The target is a YkuD domain-containing protein from Pseudomonadota.

Target sequence: MKTFATLLLLLPFATACVSGPSKSELDAEVKRLCAIDGGIKVYETVTLPAGRFDKWGNVGIPNKKYAKPTDEYYYESEDHYYRQGNPTFLRSRSWIVRRSDGKILGESIRYGRGGGDLPGPWHGSSFDCPPIADAEGKLESLIFLNGDKK

Starting minibinder: MKEFIKRLKKLLEEILEMLDKGSDDVSIGLEELKEFEKENPNFFKEAFEEVIELLEDYIKAMKMDVELLKYNKMREAKKAVKKMIKELDKEE

Modelled complex:
């Protein structure tokens, strides 16, 4: 009788020790999801006249929210939060659309964890896949090719 | 008007540099850009609205511990600033 009652009192304590995901657990999930569908996929390239490229080498594809009806191409984006707050865990997807036929020409999918550090006076950490350093302008530059370059 | 466009392009190029560096000075640059908008409120109205909104979004993101979000908003703001500079170049 006493040993049975003692075991019942211990069960709630075991379940009460379960906590939310750690930084390490979320970073592992970032890596796992990133390996499945992270990064850039190009479905079609488009060669454009050199005059469409600015002095930085970009076409300047507008967001759909600001695109004019005369813009041949625009991008859209979507953020999906698996977890808000601290830590934050999100998936970010952006894609480029051709207006004339509605075709998606390419997309970029990225995963990120923000925060989840011990409380203190320090700045929060992050983990992202693909690495942020790899990402400057790359989707647009892989889809739109300058016709004057061989 | 030529002097106005020259000063505006210079400010936009400075804002672009602040975005590249992740500088907090971008909020000062945004306030200066709003003064340019007030000076000629019908000039490039849609471009001003886009750039101002995206810079405000970036400034909000800078306060967060989510590097992916900060990066995404920085990229969007840079694209809009570069587009506006390109359009202003055509006015000369």
């Amino acid at each position: 009788m006493k040993t049975f009652a003692t075991l019942l009192l211990l069960l709630p304590f075991a379940t009460a020790c379960v906590s939310g995901p750690s930084k390490s657990e979320l970073d592992a999930e970032v890596k796992r999801l990133c390996a499945i569908d992270g990064g850039i996929k190009v479905y079609e390239t488009v060669t454009l006249p050199a005059g469409r490229f600015d002095k930085w080498g970009n076409v300047g594809i507008p967001n759909k929210k600001y695109a004019k009806p005369t813009d041949e191409y625009y991008y859209e984006s979507e953020d999906h939060y698996y977890r808000q707050g601290n830590p934050t865990f999100l998936r970010s997807r952006s894609w480029i659309v051709r207006r004339s036929d509605g075709k998606i020409l390419g997309e970029s999918i990225r995963y990120g964890r923000g925060g989840g550090d011990l409380p203190g006076p320090w700045h929060g950490s992050s983990f992202d896949c693909p690495p942020i350093a790899d990402a400057e302008g790359k989707l647009e530059s892989l889809i739109f090719l300058n016709g004057d370059k061989k | 008007m030529k002097e106005f466009i020259k000063r505006l392009k210079k400010l936009l190029e400075e804002i672009l540099e602040m975005l590249d560096k992740g500088s907090d000075d971008v909020s000062i640059g945004l306030e200066e850009l709003k003064e340019f908008e007030k000076e000629n409120p019908n000039f490039f109205k849609e471009a001003f609205e886009e750039v101002i909104e995206l810079l405000e979004d970036y400034i909000k993101a800078m306060k967060m511990d989510v590097e992916l979000l900060k990066y995404n908003k920085m990229r969007e703001a840079k694209k809009a600033v570069k587009k506006m500079i390109k359009e202003l170049d055509k006015e000369e």

All structures and binding effects described here are computed, and would take experiments to confirm.

## Round 1: position 53

Engineered into the starting design, our first baseline, p.Glu53Asp is predicted to preserve binding. On binder helix 3, aspartate makes the same salt bridge to target Lys65 and hydrogen bond to target Tyr66 as glutamate, so a shorter acid apparently reaches well enough. The baseline stays.

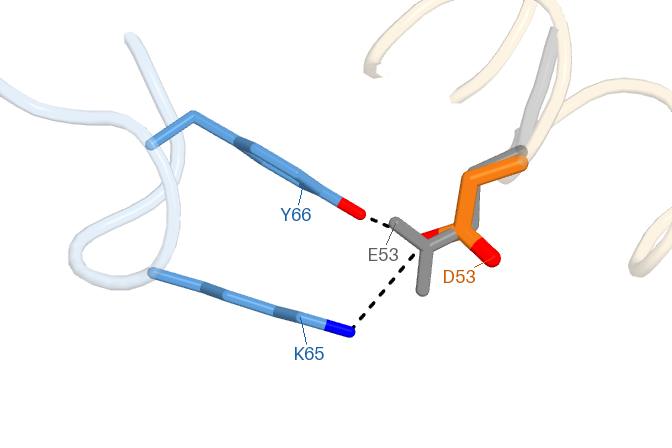
p.Glu53Asp beside target Lys65 and Tyr66, with the old side chain gray, the new one orange and target residues blue. Here and below, any dashes link polar atoms that lie close in one sampled model; only those that persist from model to model count as bonds in the text.

## Round 2: positions 50, 76 and 85

With p.Glu50Phe, p.Glu76Asp and p.Ile85Leu, the modelled complex seems far more loosely bound. Phe50 still rests against target Tyr66, and on helix 4 Asp76 turns a glancing contact into a hydrogen bond with target Tyr75. But Leu85 lacks isoleucine's hold on target Trp56. Binder Leu16 also leaves that ring, Glu13 loses its salt bridge to target Lys55, and Lys86 its hydrogen bond to the target's Arg52 backbone. That whole patch seems to loosen, though no single mutation can be blamed.

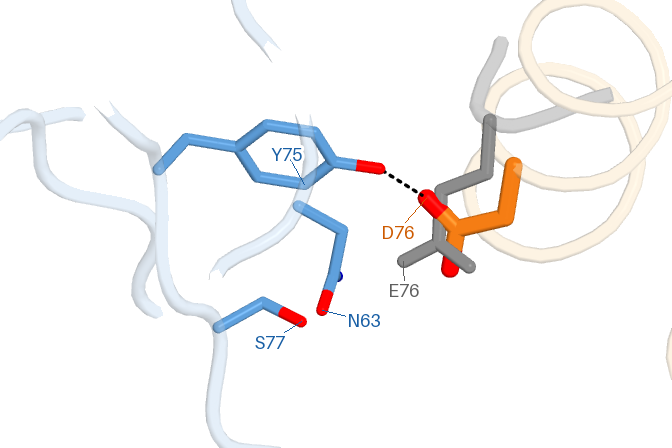
p.Glu76Asp with target Asn63, Tyr75 and Ser77.

## Round 3: position 65

For the p.Asp65Leu variant, predicted affinity declines sharply. Asp65 lies against target Gly124, in the binder loop preceding helix 4. With leucine the binder cannot be placed reliably, so there are no new contacts to read. Perhaps the loop's shape suits aspartate better than a bulky, greasy side chain.

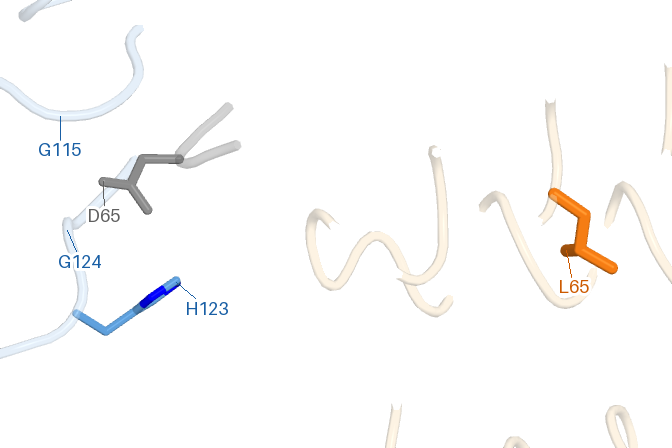
p.Asp65Leu, overlaid on the baseline pose, near target Gly115, His123 and Gly124.

## Round 4: position 70

Computed against the baseline, p.Lys70Ser is negative for binding. Lys70, on helix 4, only grazes target His123, and serine makes no lasting contact. Binder Glu67 meanwhile rearranges, hydrogen-bonding to target Ser126 and touching Ile132, but approaching the target's acidic Asp128. Removing a positive charge near these acids may be the cost.

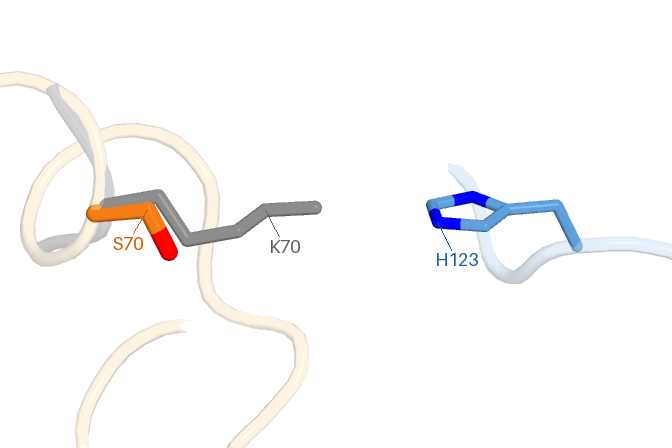
p.Lys70Ser near target His123.

## Round 5: position 50

Built from the baseline, the p.Glu50Leu variant is predicted to be neither stronger nor weaker. Leucine lies against target Tyr66 as glutamate does, suggesting that this contact needs no charge. Binder Glu76 gains a hydrogen bond to target Tyr75, while Glu53 and Lys86 lose theirs to target Tyr66 and Arg52. We keep glutamate.

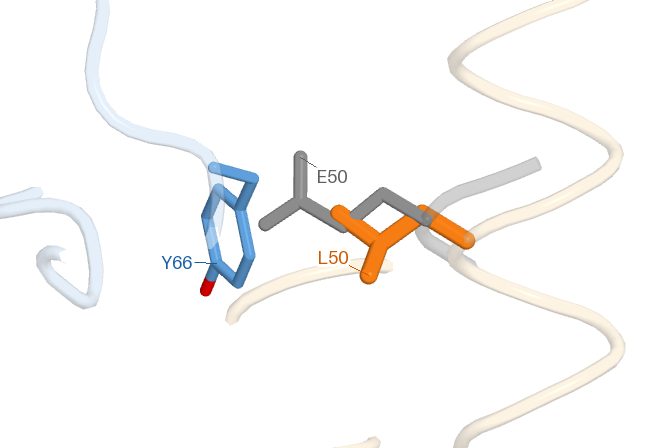
p.Glu50Leu beside target Tyr66.

## Round 6: position 82

Introducing p.Lys82Phe loosens predicted binding. Lys82, late in helix 4, lies against target Trp56, as a lysine's long hydrocarbon stem readily can. Phenylalanine instead meets target Asp54, Val59 and Gly60, while binder Leu16 and Ile85 lose Trp56 and Glu13 loses target Lys55. The ring seems to win its contacts by disrupting a more valuable cluster.

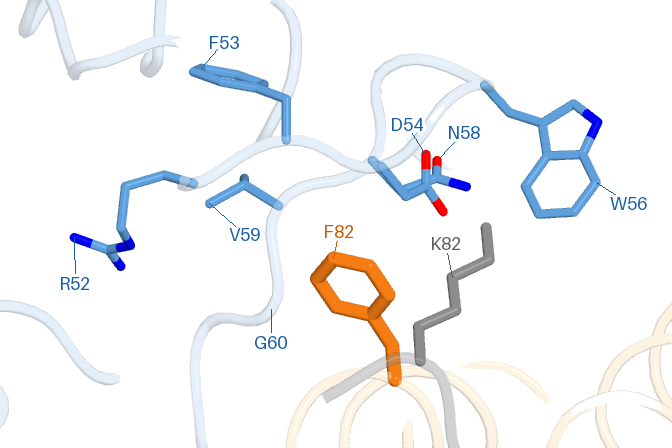
p.Lys82Phe among target Asp54, Trp56, Val59 and Gly60.

## Round 7: position 72

With p.Asn72Lys, the modelled complex seems just as tightly bound. This helix 4 position trades a hydrogen bond to target Ser92 for one to Ser77 and a salt bridge to Asp79. Hydrogen bonds also appear between the binder's Leu68 backbone and target Asp128, and between binder Lys79 and the target's Ile61 backbone. Exposed polar contacts often barely repay the water they displace, which may explain the tie. Asparagine stays.

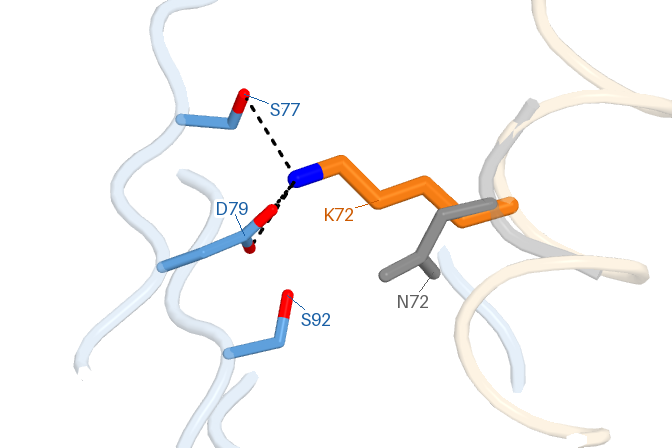
p.Asn72Lys with target Ser77, Asp79 and Ser92.

## Round 8: positions 67, 68 and 86

For the variant combining p.Glu67Ile, p.Leu68Gly and p.Lys86Gln, predicted affinity falls steeply, and no dependable pose emerges. In the baseline, Glu67 touches target Ser126, Lys86 hydrogen-bonds to the target's Arg52 backbone, and Leu68 nestles among target Leu90, Ser92, Arg110 and Tyr111. Glycine would empty that site and destabilize the start of helix 4, making it my main suspect, but it is never tested alone.

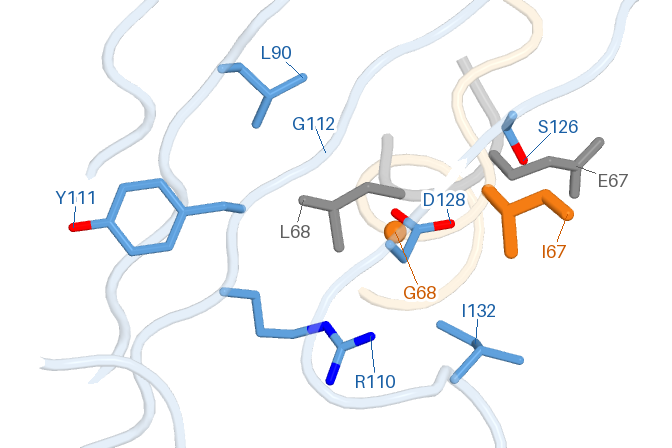
p.Leu68Gly and p.Glu67Ile near target Leu90, Arg110, Tyr111 and Ser126.

## Round 9: position 46

The computed effect of p.Glu46Asn is flat for binding. Glu46, on helix 3, just brushes target Lys68, and asparagine has no persistent partner. So marginal a contact apparently contributes little, and the baseline is unchanged.

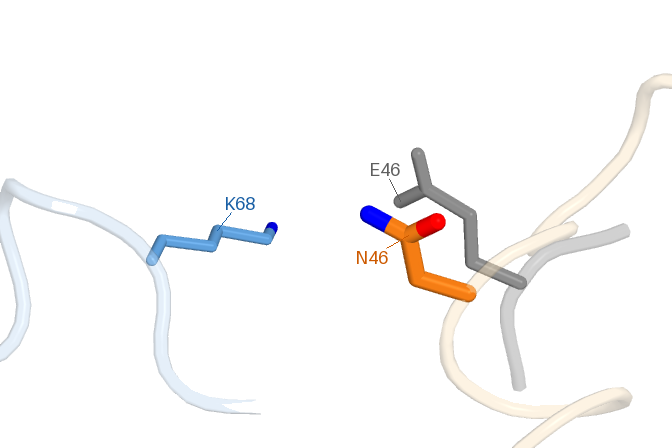
p.Glu46Asn near target Lys68.

## Round 10: positions 53, 65 and 75

The variant carrying p.Glu53Asp, p.Asp65Pro and p.Arg75Asn is expected to bind about as well as the baseline. Asp53 keeps its hydrogen bond to target Tyr66, this time without the Lys65 salt bridge. Asn75, on helix 4, skims target Glu136 where arginine skimmed Gly137. Pro65 gives up close contact with target Gly124 for light touches on Gly114, Gly115, Ser125 and Ser126. Tolerance of proline, at least in this company, suggests that loop shape matters more than charge. None is retained.

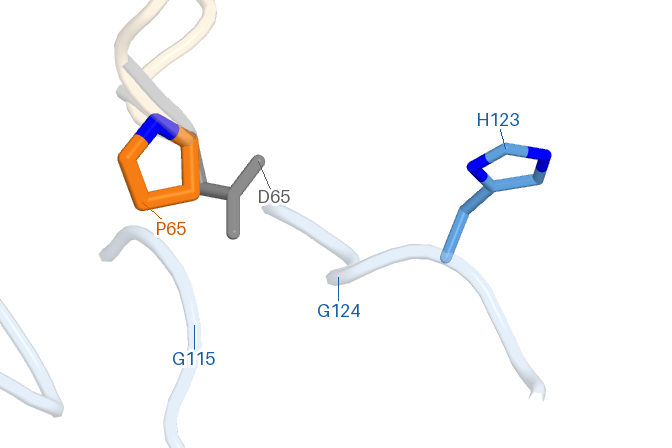
p.Asp65Pro near target Gly115, His123 and Gly124.

## Round 11: position 83

Engineered into the baseline, p.Lys83Leu is predicted to tighten binding. Lysine at this helix 4 position hardly reaches target Gly60 and Pro62, whereas leucine settles against both. A glycine and a proline ring offer a fairly flat, uncharged surface, plausibly better covered by a compact hydrophobic group. This becomes the baseline.

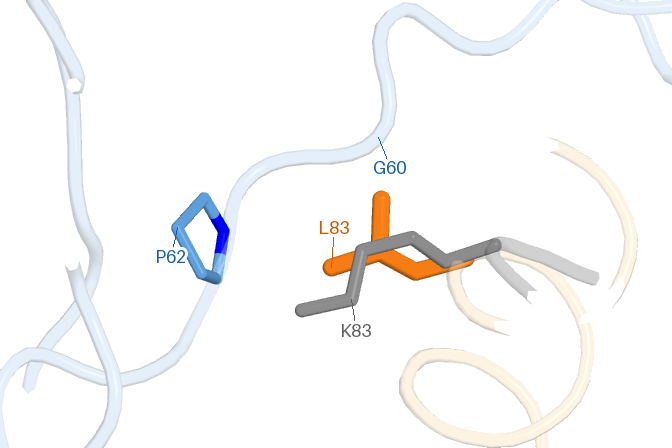
p.Lys83Leu against target Gly60 and Pro62.

## Round 12: position 50

With p.Glu50Lys, the modelled complex seems more loosely bound. Lysine keeps the contact with target Tyr66 but lacks the hydrogen bond that Glu50 now makes to the target's Asn63 backbone. Binder Leu83 slips off target Pro62, Lys73 loses a salt bridge to target Asp79, and Glu76 switches from target Ser77 to Tyr75. Since leucine was tolerated earlier, I suspect the positive charge, placed near a target loop bearing Lys65 and Lys68.

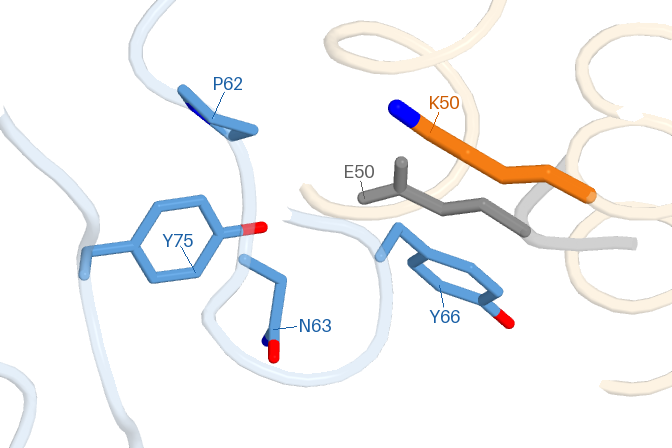
p.Glu50Lys with target Pro62, Asn63, Tyr66 and Tyr75.

## Round 13: position 65

For p.Asp65Leu, now on the Leu83 baseline, predicted affinity again drops sharply. Here Asp65 touches target Gly124 and makes a main-chain hydrogen bond with target Gly115, while the leucine variant has no trustworthy pose. Leucine could in principle make that bond too, so loop conformation remains a plausible explanation.

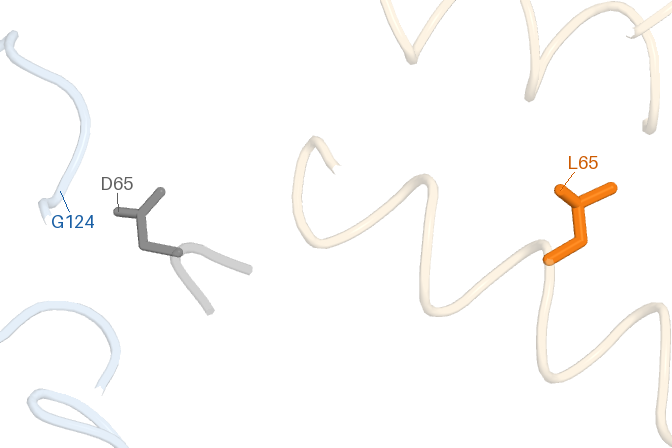
p.Asp65Leu, overlaid on the baseline pose, near target Gly124.

## Round 14: position 66

Computed against the baseline, p.Val66Tyr comes out negative for binding. Val66, in the same binder loop, sits against target Thr88. Tyrosine keeps that contact and adds hydrogen bonds to Thr88 and the target's Gly85 backbone. These contacts look favorable and do not explain the loss.

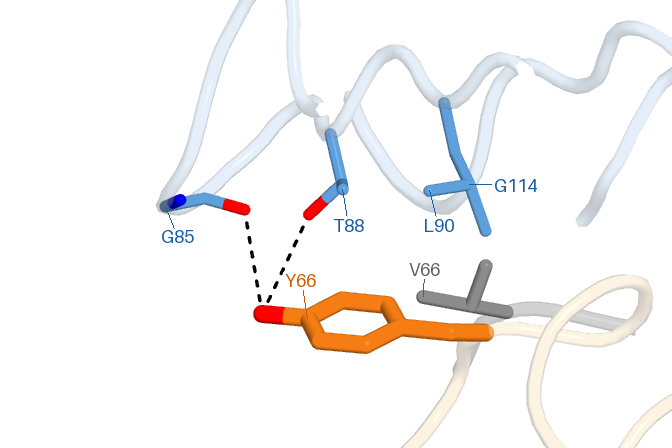
p.Val66Tyr with target Gly85 and Thr88.

## Round 15: position 82

Built from the baseline, the p.Lys82Trp variant is the weaker predicted binder. Tryptophan leaves target Trp56 to lie against Asp54 and Gly60, hydrogen-bonding to Asp54, and binder Lys79 gains a salt bridge to target Glu140. But as with phenylalanine, binder Leu16 and Ile85 lose Trp56, and Glu13 loses target Lys55. The repetition suggests that aromatic bulk here disturbs this target loop.

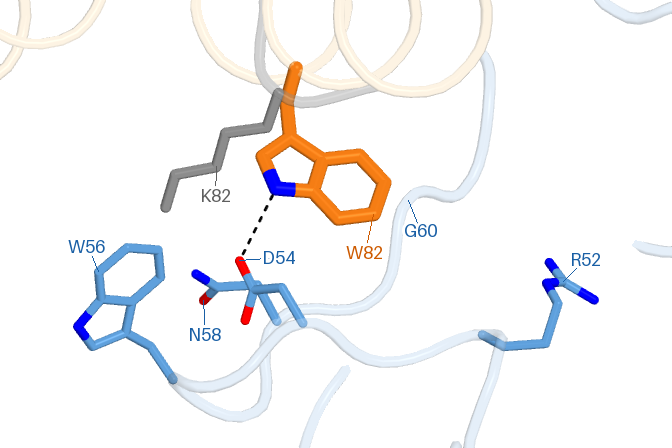
p.Lys82Trp among target Asp54, Trp56 and Gly60.

## Round 16: position 54

Introducing p.Leu54Met tightens predicted binding. In the baseline, Leu54 on helix 3 only grazes target Tyr75, whereas methionine rests against target Asn63. Its longer, flexible, unbranched chain probably reaches a surface that leucine cannot. Met54 joins Leu83 in the baseline.

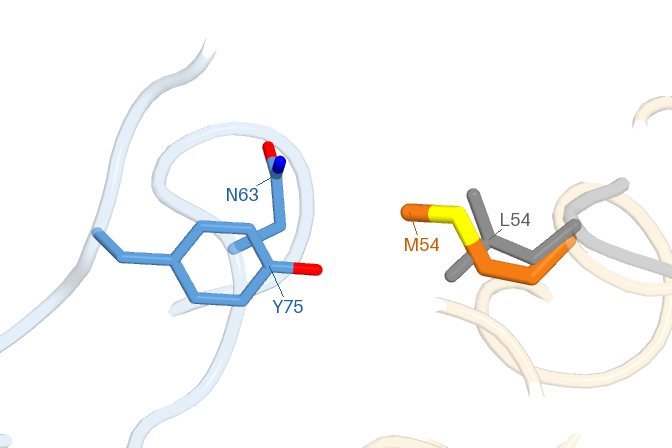
p.Leu54Met with target Asn63 and Tyr75.

## Round 17: positions 44, 67 and 86

With p.Phe44Leu, p.Glu67Asp and p.Lys86Phe, the modelled complex seems more tightly bound. Binder loop position 44 has no stable target contact either way. Asp67 stays against target Ser126 and adds a hydrogen bond to it, despite nearing the like-charged Asp128. Phe86 surrenders lysine's hydrogen bonds to the target's Arg52 and Val59 backbones, keeps touching Asp54 and lies against Arg52, a common partner for aromatic rings. Binder Glu46 also closes on target Lys68. Credit cannot be divided, and all three carry forward.

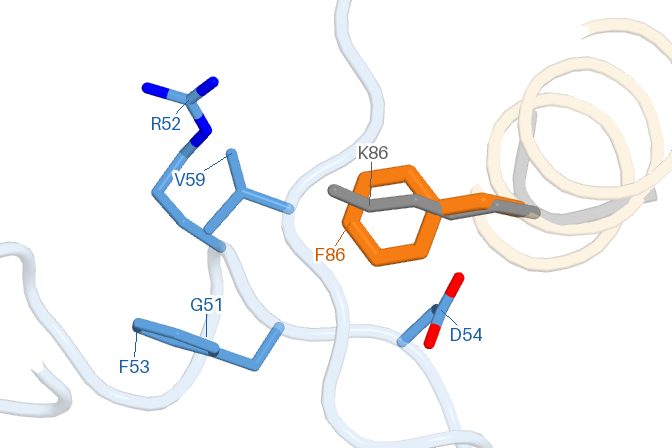
p.Lys86Phe with target Arg52, Asp54 and Val59.

## Round 18: position 49

For the p.Glu49Ala variant, predicted affinity holds steady. Alanine on helix 3 still touches target Tyr66, as glutamate does, so the carboxylate seems dispensable. We keep Glu49.

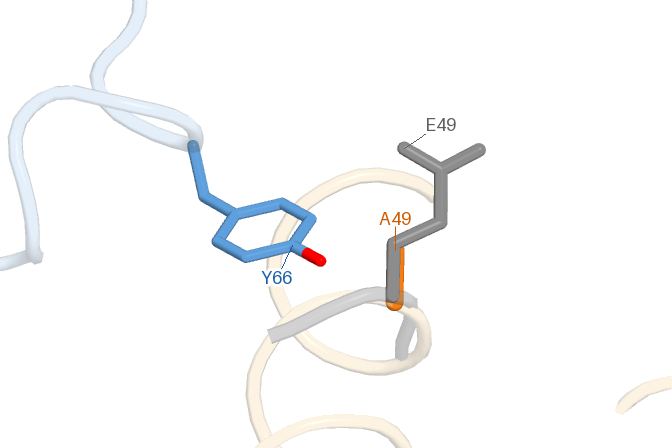
p.Glu49Ala beside target Tyr66.

## The final design and the target's preferences

The best design comes from round 17 and carries p.Phe44Leu, p.Leu54Met, p.Glu67Asp, p.Lys83Leu and p.Lys86Phe. It is predicted to bind far better than the start, with a confidently modelled interface.

Final sequence: MKEFIKRLKKLLEEILEMLDKGSDDVSIGLEELKEFEKENPNFLKEAFEEVIEMLEDYIKAMKMDVDLLKYNKMREAKKAVKLMIFELDKEE

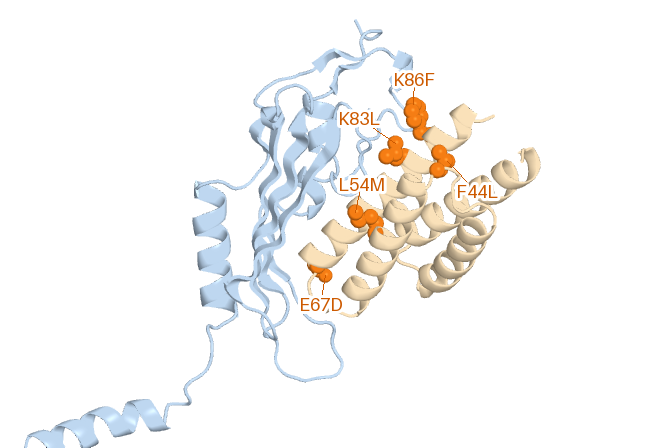
The final complex, with the target pale blue, the binder pale orange and the mutated side chains as orange spheres.

The predictions favor an interface carried mainly by helix 4. At one end, binder Leu68 supplies hydrophobic bulk against target Leu90, Arg110, Tyr111 and Gly112, with Tyr71 over Arg110 and Ile132. Midway, polar binder residues Asn72, Glu76 and Lys79 pair with target Ser92, Ser77 and Glu140. At the other end, binder Leu16, Lys82 and Ile85 gather around target Trp56, beside the salt bridge from binder Glu13 to target Lys55. On helix 3, the predictions accept either acid at 53 facing target Lys65 and Tyr66, and glutamate or leucine at 50.

The clearest predicted gains come from nonpolar side chains that firm up loose contacts: leucine at 83 on target Gly60 and Pro62, and methionine at 54 on target Asn63. Asp67 and Phe86 are supported only together with Leu44.

The predictions disfavor aromatics at binder position 82, leucine at 65, tyrosine at 66, lysine at 50 and serine at 70, and less certainly glycine at 68 and leucine at 85. Extra hydrogen bonds alone are a poor guide, and are not expected to make up for losing hold of target Trp56.